How do you cover a protein surface where greasy side chains sit right beside charges of both signs? The target here is a plasmid stabilization protein from Bacillota, or possibly one domain of it. The site spans helices rich in lysine and arginine, and strands that mix hydrophobic residues with glutamates. The binder is a nanobody, and numbering runs sequentially along each chain, with no antibody scheme applied.

Target: MKMEYEIIFSPRARKDFKKIDRETKTKVKEALKGILAVPPKGDIKKLKGFQGRFRLRVGYWRILYSLDRKIGELIVLEILPRKDAYK

Starting nanobody: EVQLVESGGGTVQPGGSLRLSCEVSGTVINIDTMGWDRQAPGKQRELVATISSSGSITYADSVKGRFAISRDKDKNTVYLEMNNLKPEDTAVYYCDVFYFDLVKGRDYLSWGQGTQVTVSS

Predicted structure:
Amino acid sequence: MKMEYEIIFSPRARKDFKKIDRETKTKVKEALKGILAVPPKGDIKKLKGFQGRFRLRVGYWRILYSLDRKIGELIVLEILPRKDAYK
Amino acid sequence: EVQLVESGGGTVQPGGSLRLSCEVSGTVINIDTMGWDRQAPGKQRELVATISSSGSITYADSVKGRFAISRDKDKNTVYLEMNNLKPEDTAVYYCDVFYFDLVKGRDYLSWGQGTQVTVSS
């Protein structure tokens, strides 16, 4: 199986990724693969006002990313915990 | 220009052993972490083992004591020694790498095409 997209981490996403635990890193890697699946899998929302920007929800975490189909790049922009308070 | 070449998969009986290897080629990269994930049909990809550039190792609980990860210091090659294999170990095993491309100045996450491991009862 040959991937059509390269997965790149922005400087912000690199910092986010390195500070999360290894179990969460695995969940993030699986979720990113899901975006590239056919059909795409995951809790994905397109962000209005920004061409090619999306949010993927993974449990307590959100992954902001951009997708450029012309050059085959998925750029992870941020990996953040959800802001909404629920208990 | 990073290429991952996985090998060593196959079919074995329960209790058997296999050794997987993965060579990462690329003359201008700094590898942060190498590892193995696996995916059984219809299931999510799961961690098997990781090894960092500093030598820090992590295993999934399900394989601890049976699998051993190692790397070749002179090559960008990671190995997974799998002993006492069980039917639940049947999966496609993927090598993955998190690395910095020194030419492009960007961090990448890549994985290989996978190698099939089948443990038939």
């Amino acid at each position: 199986m040959k991937m059509e997209y390269e997965i790149i981490f922005s400087p912000r996403a690199r910092k986010d990724f390195k500070k999360i635990d290894r179990e969460t890193k695995t969940k993030v890697k699986e979720a990113l693969k899901g975006i590239l699946a056919v059909p795409p899998k995951g809790d994905i929302k397109k962000l209005k006002g920004f061409q090619g920007r999306f949010r993927l929800r993974v449990g307590y975490w959100r992954i902001l990313y951009s997708l450029d189909r012309k050059i085959g790049e998925l750029i992870v922009l941020e990996i953040l915990p959800r802001k909404d308070a629920y208990k | 220009e990073v290429q991952l070449v996985e090998s060593g998969g196959g079919t074995v009986q329960p209790g058997g052993s296999l050794r997987l290897s993965c060579e990462v080629s690329g003359t201008v990269i700094n590898i942060d972490t190498m590892g193995w994930d696996r995916q059984a049909p219809g299931k999510q990809r799961e961690l098997v083992a990781t090894i960092s550039s500093s030598g820090s190792i992590t295993y999934a609980d399900s394989v601890k004591g049976r699998f051993a990860i190692s790397r070749d210091k002179d090559k960008n090659t990671v190995y997974l020694e799998m002993n006492n294999l069980k039917p639940e170990d049947t999966a496609v095993y993927y090598c993955d790498v998190f690395y910095f491309d020194l030419v492009k100045g960007r961090d990448y996450l890549s994985w290989g095409q996978g190698t099939q491991v089948t443990v038939s009862s």

Every structure and effect below is a model's prediction, and none has been checked in the lab. Each round makes one change to the template, meaning the best design so far, and is judged against it.

Round 1 is F98->L in the nanobody's CDR3, where the phenylalanine lies against the target's F9 and F17. Predicted binding is weaker. Leucine still reaches F17 but loses F9, and the binder's R45 no longer rests against target K33. The smaller side chain probably cannot span both aromatic rings, so F98 stays.

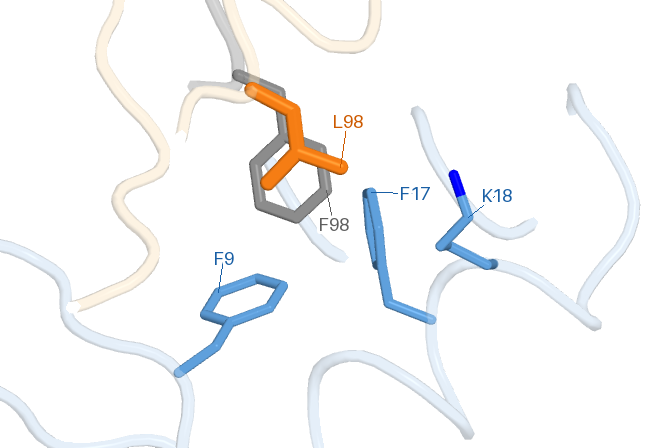
F98->L near target F9, F17 and K18, with the old side chain in gray, the new one in orange and target residues in blue. Only one of the repeated predictions is pictured each time, with dashes for its possible hydrogen bonds; only those that persist from model to model count as bonds in the text.

Round 2 tries Y108->E, replacing a CDR3 tyrosine that covers target E6 and I8. This is expected to hurt. The glutamate keeps contact with I8 but brings its negative charge close to E6. Binder R106 gains a salt bridge to E6, which apparently does not make up for the repulsion and the missing ring.

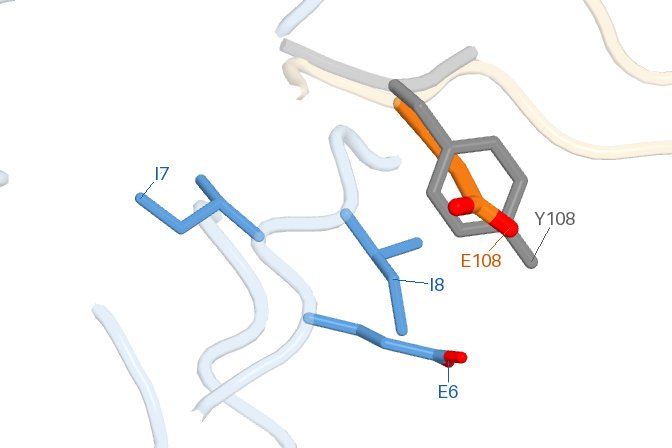
Y108->E beside target E6, I7 and I8.

In round 3, D32->E lengthens a CDR1 acid that forms a salt bridge with target K18. The variant ranks worse. Glutamate makes the same bridge, so the contacts do not explain the drop, although a more flexible side chain may cost more to hold still.

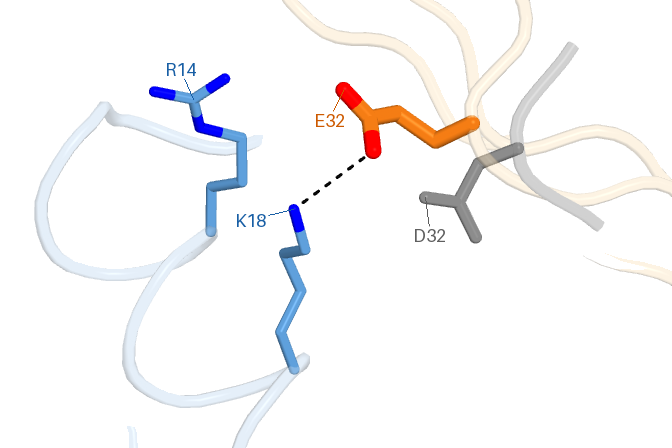
D32->E with target R14 and K18.

Round 4 brings F100->R, at a CDR3 position with no consistent contact to the target. The result is expected to be a stronger binder, and it becomes the template. The contacts offer no reason: the arginine lies near the like-charged target R14, and binder R45 loses its contact with K33. An effect on the loop's shape or solvent exposure is possible, but that is a guess.

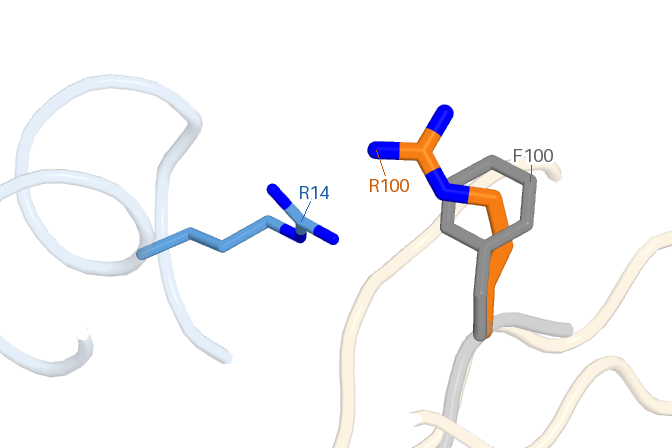
F100->R and target R14.

Round 5 makes R106->V in CDR3. The arginine leans on target I8 and forms a salt bridge with E73. The variant is inferior by the score and is dropped. Valine preserves the I8 contact but cannot pair with E73, which is the likely cost. Elsewhere, binder R45 regains K33, and binder D37 comes close to another acid, target E30.

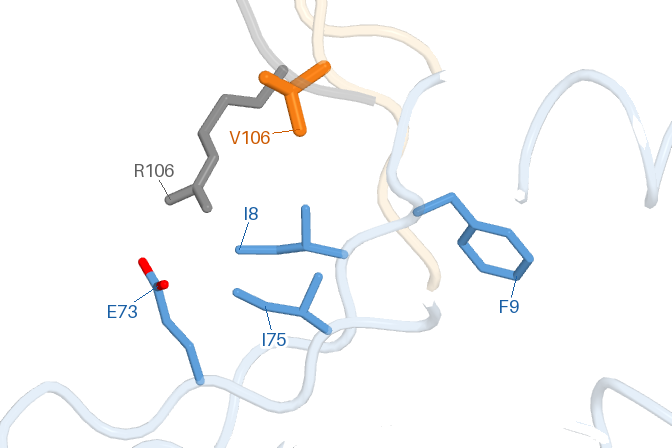
R106->V among target I8, F9, E73 and I75.

Round 6 is R100->Y, replacing the arginine that sits near target R14. Predicted binding is much weaker, so R100 remains. Tyrosine removes the like-charge pairing but, like the original phenylalanine, finds no lasting partner. Both aromatics trail arginine here, for reasons the contacts leave open.

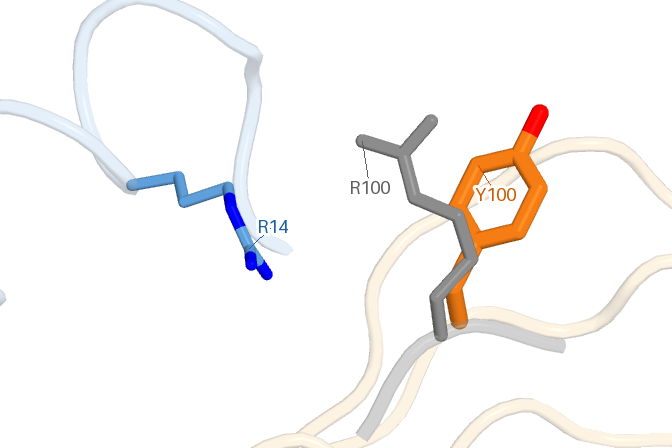
R100->Y and target R14.

Round 7 returns to the tyrosine over target E6 and I8 with Y108->L. It ranks worse than the template. Leucine touches both residues and adds no charge, which suggests that a broad, flat ring covers this stretch of strand better than a branched aliphatic group does.

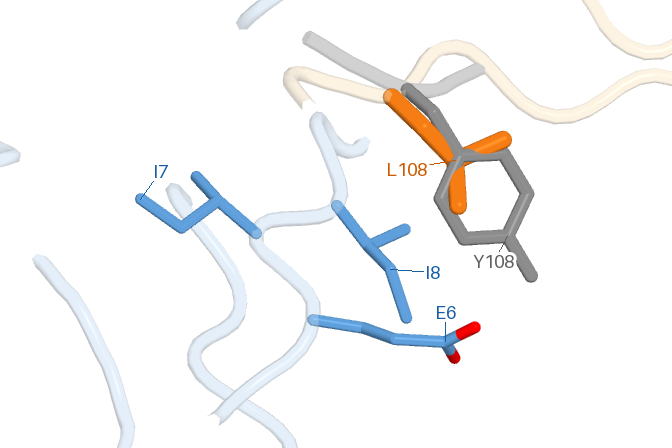
Y108->L beside target E6, I7 and I8.

Round 8 tests D96->Q, neutralizing a CDR3 aspartate that sits against target K29 and forms a salt bridge with it. This is expected to hurt badly. The nanobody adopts a different pose, in which glutamine touches and hydrogen-bonds to K33 instead. The charge pair with K29 may well help fix the binder's orientation, and the template keeps it.

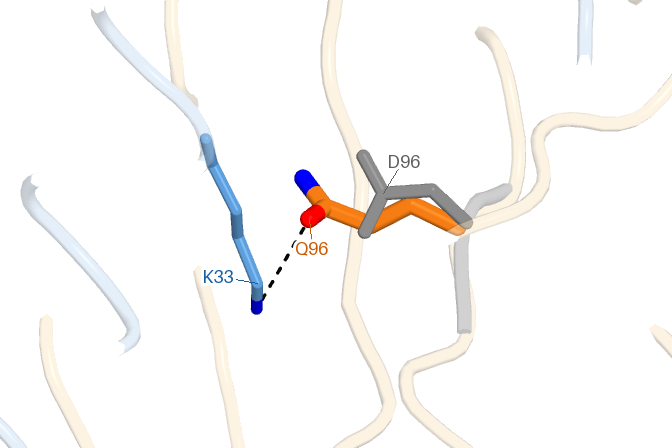
D96->Q with target K33, the old binder superimposed on the new pose.

In round 9 the change is D107->S. This CDR3 aspartate hydrogen-bonds backbone to backbone with target F9, while its side chain contacts R14 and forms a salt bridge there. The variant is expected to be a weaker binder. Serine keeps the backbone bond and still meets R14, now through a neutral hydrogen bond, and binder T58 stops resting on target R22. In this template, giving up the charge pair is a plausible cost.

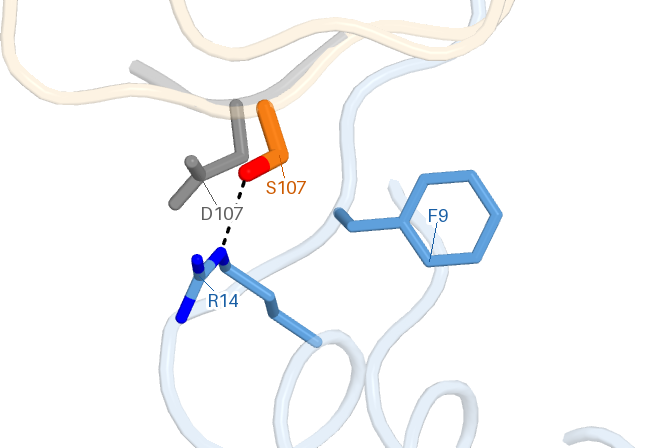
D107->S with target F9 and R14.

Round 10 is L109->Y. The CDR3 leucine makes a backbone hydrogen bond with target I7 and lies against F9 and K29. Predicted binding is stronger, and Y109 joins R100 in the template. Tyrosine keeps the same partners, so its larger ring may simply fit better between the phenylalanine and the lysine's hydrocarbon stem. Other contacts shift too, which makes that reading tentative: binder R45 regains K33, while R100 and D107 both part from target R14.

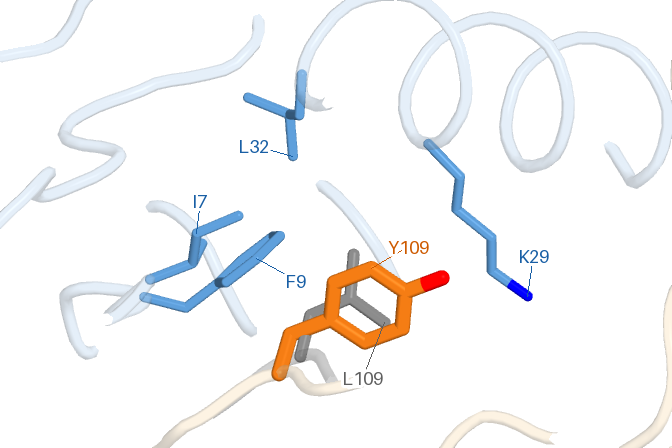
L109->Y among target I7, F9, K29 and L32.

Round 11 tries R106->S, on the arginine that touches target I8 and pairs with E73. The variant ranks far worse and is discarded. The model cannot place it on the target reliably, so there are no new contacts to read. Serine offers neither a positive charge nor the hydrophobic surface that valine retained, and both probably matter.

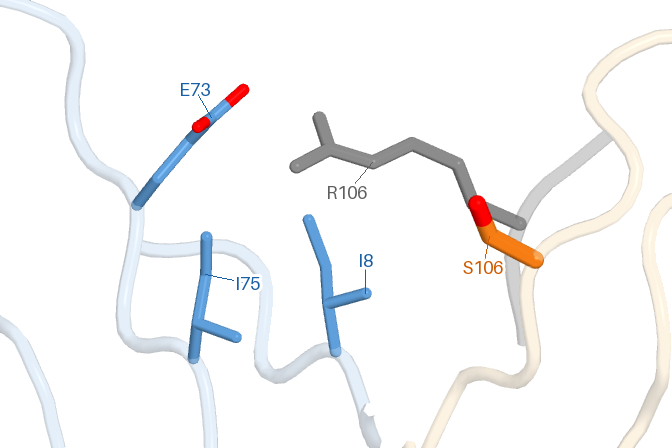
R106->S near target I8, E73 and I75.

Round 12 makes D107->V, at a point where the aspartate's only steady contact is its backbone bond to target F9. Predicted binding is about the same, and the template stands. The pose changes, however, with valine's backbone bonding to I7 instead. The acid may matter less now that it no longer pairs with R14, but a tie in a different pose does not show that the residues are interchangeable.

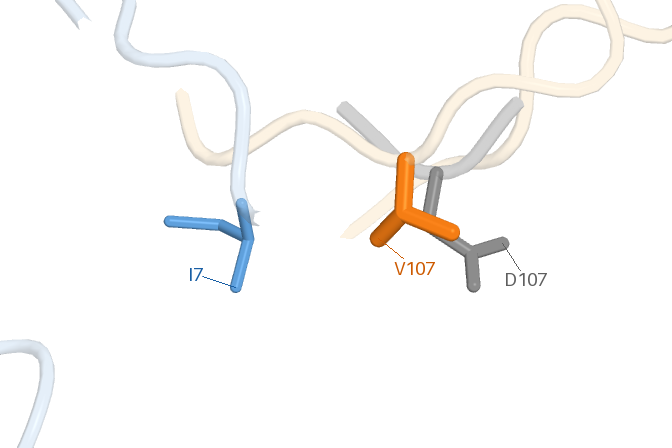
D107->V with target I7, the old binder superimposed on the new pose.

Round 13 is D96->V, removing the acid that pairs with target K29. The variant is far inferior by the score, and no trustworthy binding mode emerges. With a polar and a hydrophobic replacement both faring so poorly, the negative charge looks like the essential feature, and D96 stays.

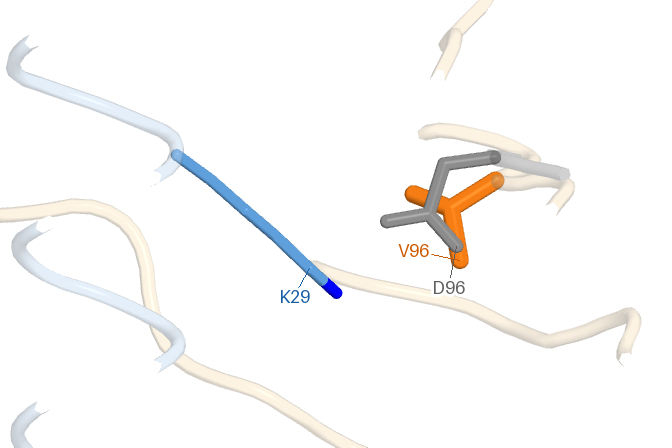
D96->V with target K29, the variant superimposed on the earlier design's pose.

Round 14 puts Y108->I at the position covering target E6 and I8. This is expected to be a much weaker binder. Isoleucine touches E6 but loses I8. Around it, binder D107 recovers its salt bridge to R14, W111 picks up target Y5, and F98 loses a contact it had with R14. The tyrosine is retained, and its lead over glutamate, leucine and isoleucine points to the ring's shape being useful.

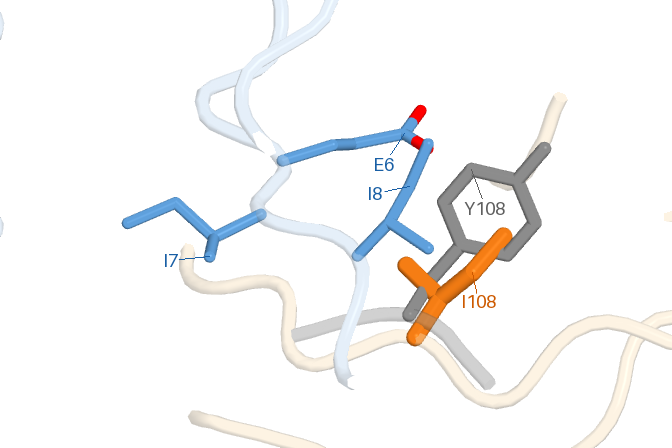
Y108->I beside target E6, I7 and I8.

Round 15 moves to CDR2 with T58->D. The threonine touched and hydrogen-bonded to target R22 in the starting design, but has no stable partner in the current template. The change is expected to help and is carried forward. Aspartate forms a salt bridge with R22, probably holding the arginine more firmly than a neutral hydroxyl can.

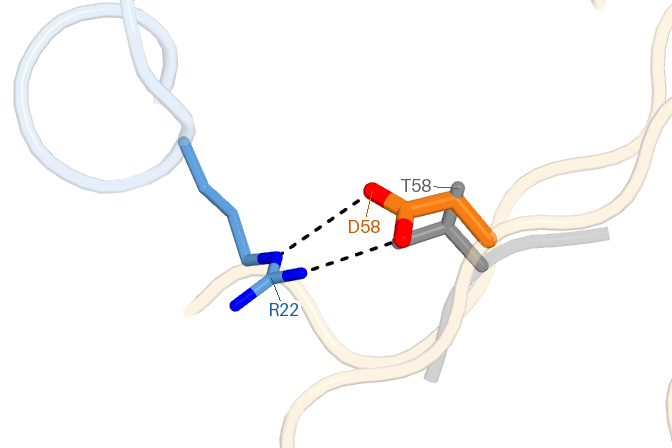
T58->D with target R22.

Round 16 repeats D32->E, now that the aspartate forms salt bridges with both target R14 and K18. The variant ranks level with the template and is not adopted. Glutamate keeps both bridges, so the extra length seems to buy nothing. The same change ranked worse in round 3, a reminder that an effect can depend on the rest of the design.

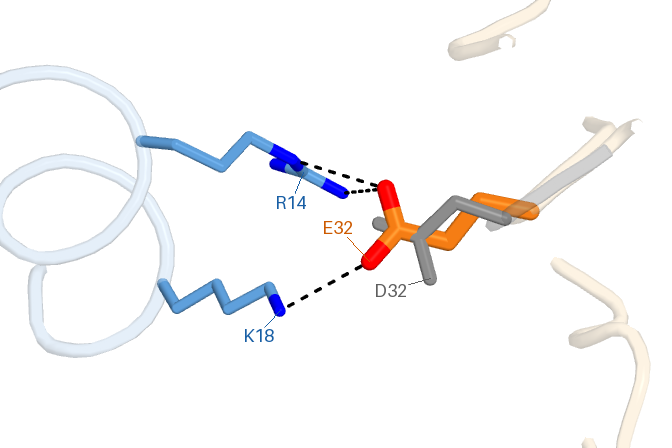
D32->E between target R14 and K18.

The best design overall carries F100->R, L109->Y and T58->D. It ranks far better than the starting nanobody, and its interface is predicted with confidence.

Final nanobody: EVQLVESGGGTVQPGGSLRLSCEVSGTVINIDTMGWDRQAPGKQRELVATISSSGSIDYADSVKGRFAISRDKDKNTVYLEMNNLKPEDTAVYYCDVFYRDLVKGRDYYSWGQGTQVTVSS

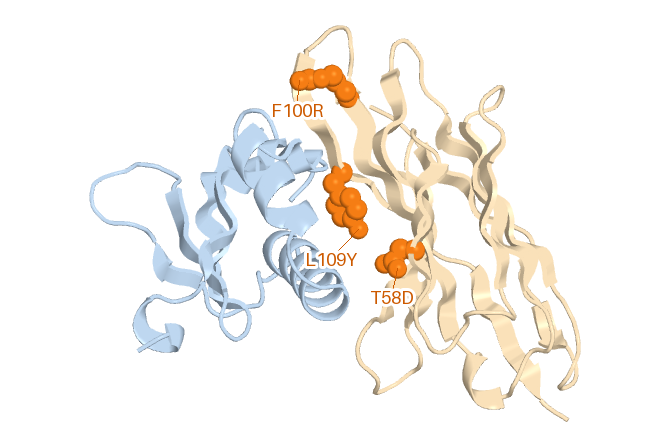
The final complex, with the target in pale blue, the binder in pale orange and the side chains that differ from the start as orange spheres.

For this target, the predictions favor a CDR3 that runs along the exposed strand, with the backbones of binder positions 107 and 109 hydrogen-bonded to target F9 and I7. They favor aromatic side chains around that pairing: F98 against target F9 and F17, Y108 over E6 and I8, and Y109 against F9 and K29. The framework's W111 also lies against I7 and K33, though it was never varied.

They also favor charges matched to their local partners. On the helices that means acids, above all binder D96 for target K29, along with D58 for R22 and D32 for R14 and K18. On the strands it means binder R106, whose long side chain can touch I8 and pair with E73. Arginine is preferred to the aromatics tried at position 100, though no contact explains why.

By the same predictions, avoid neutralizing binder position 96, shortening 106, trading the rings at 98 and 108 for aliphatic side chains, or placing an acid next to target E6. Be cautious with D107 too, since replacing it either weakens predicted binding or shifts the pose.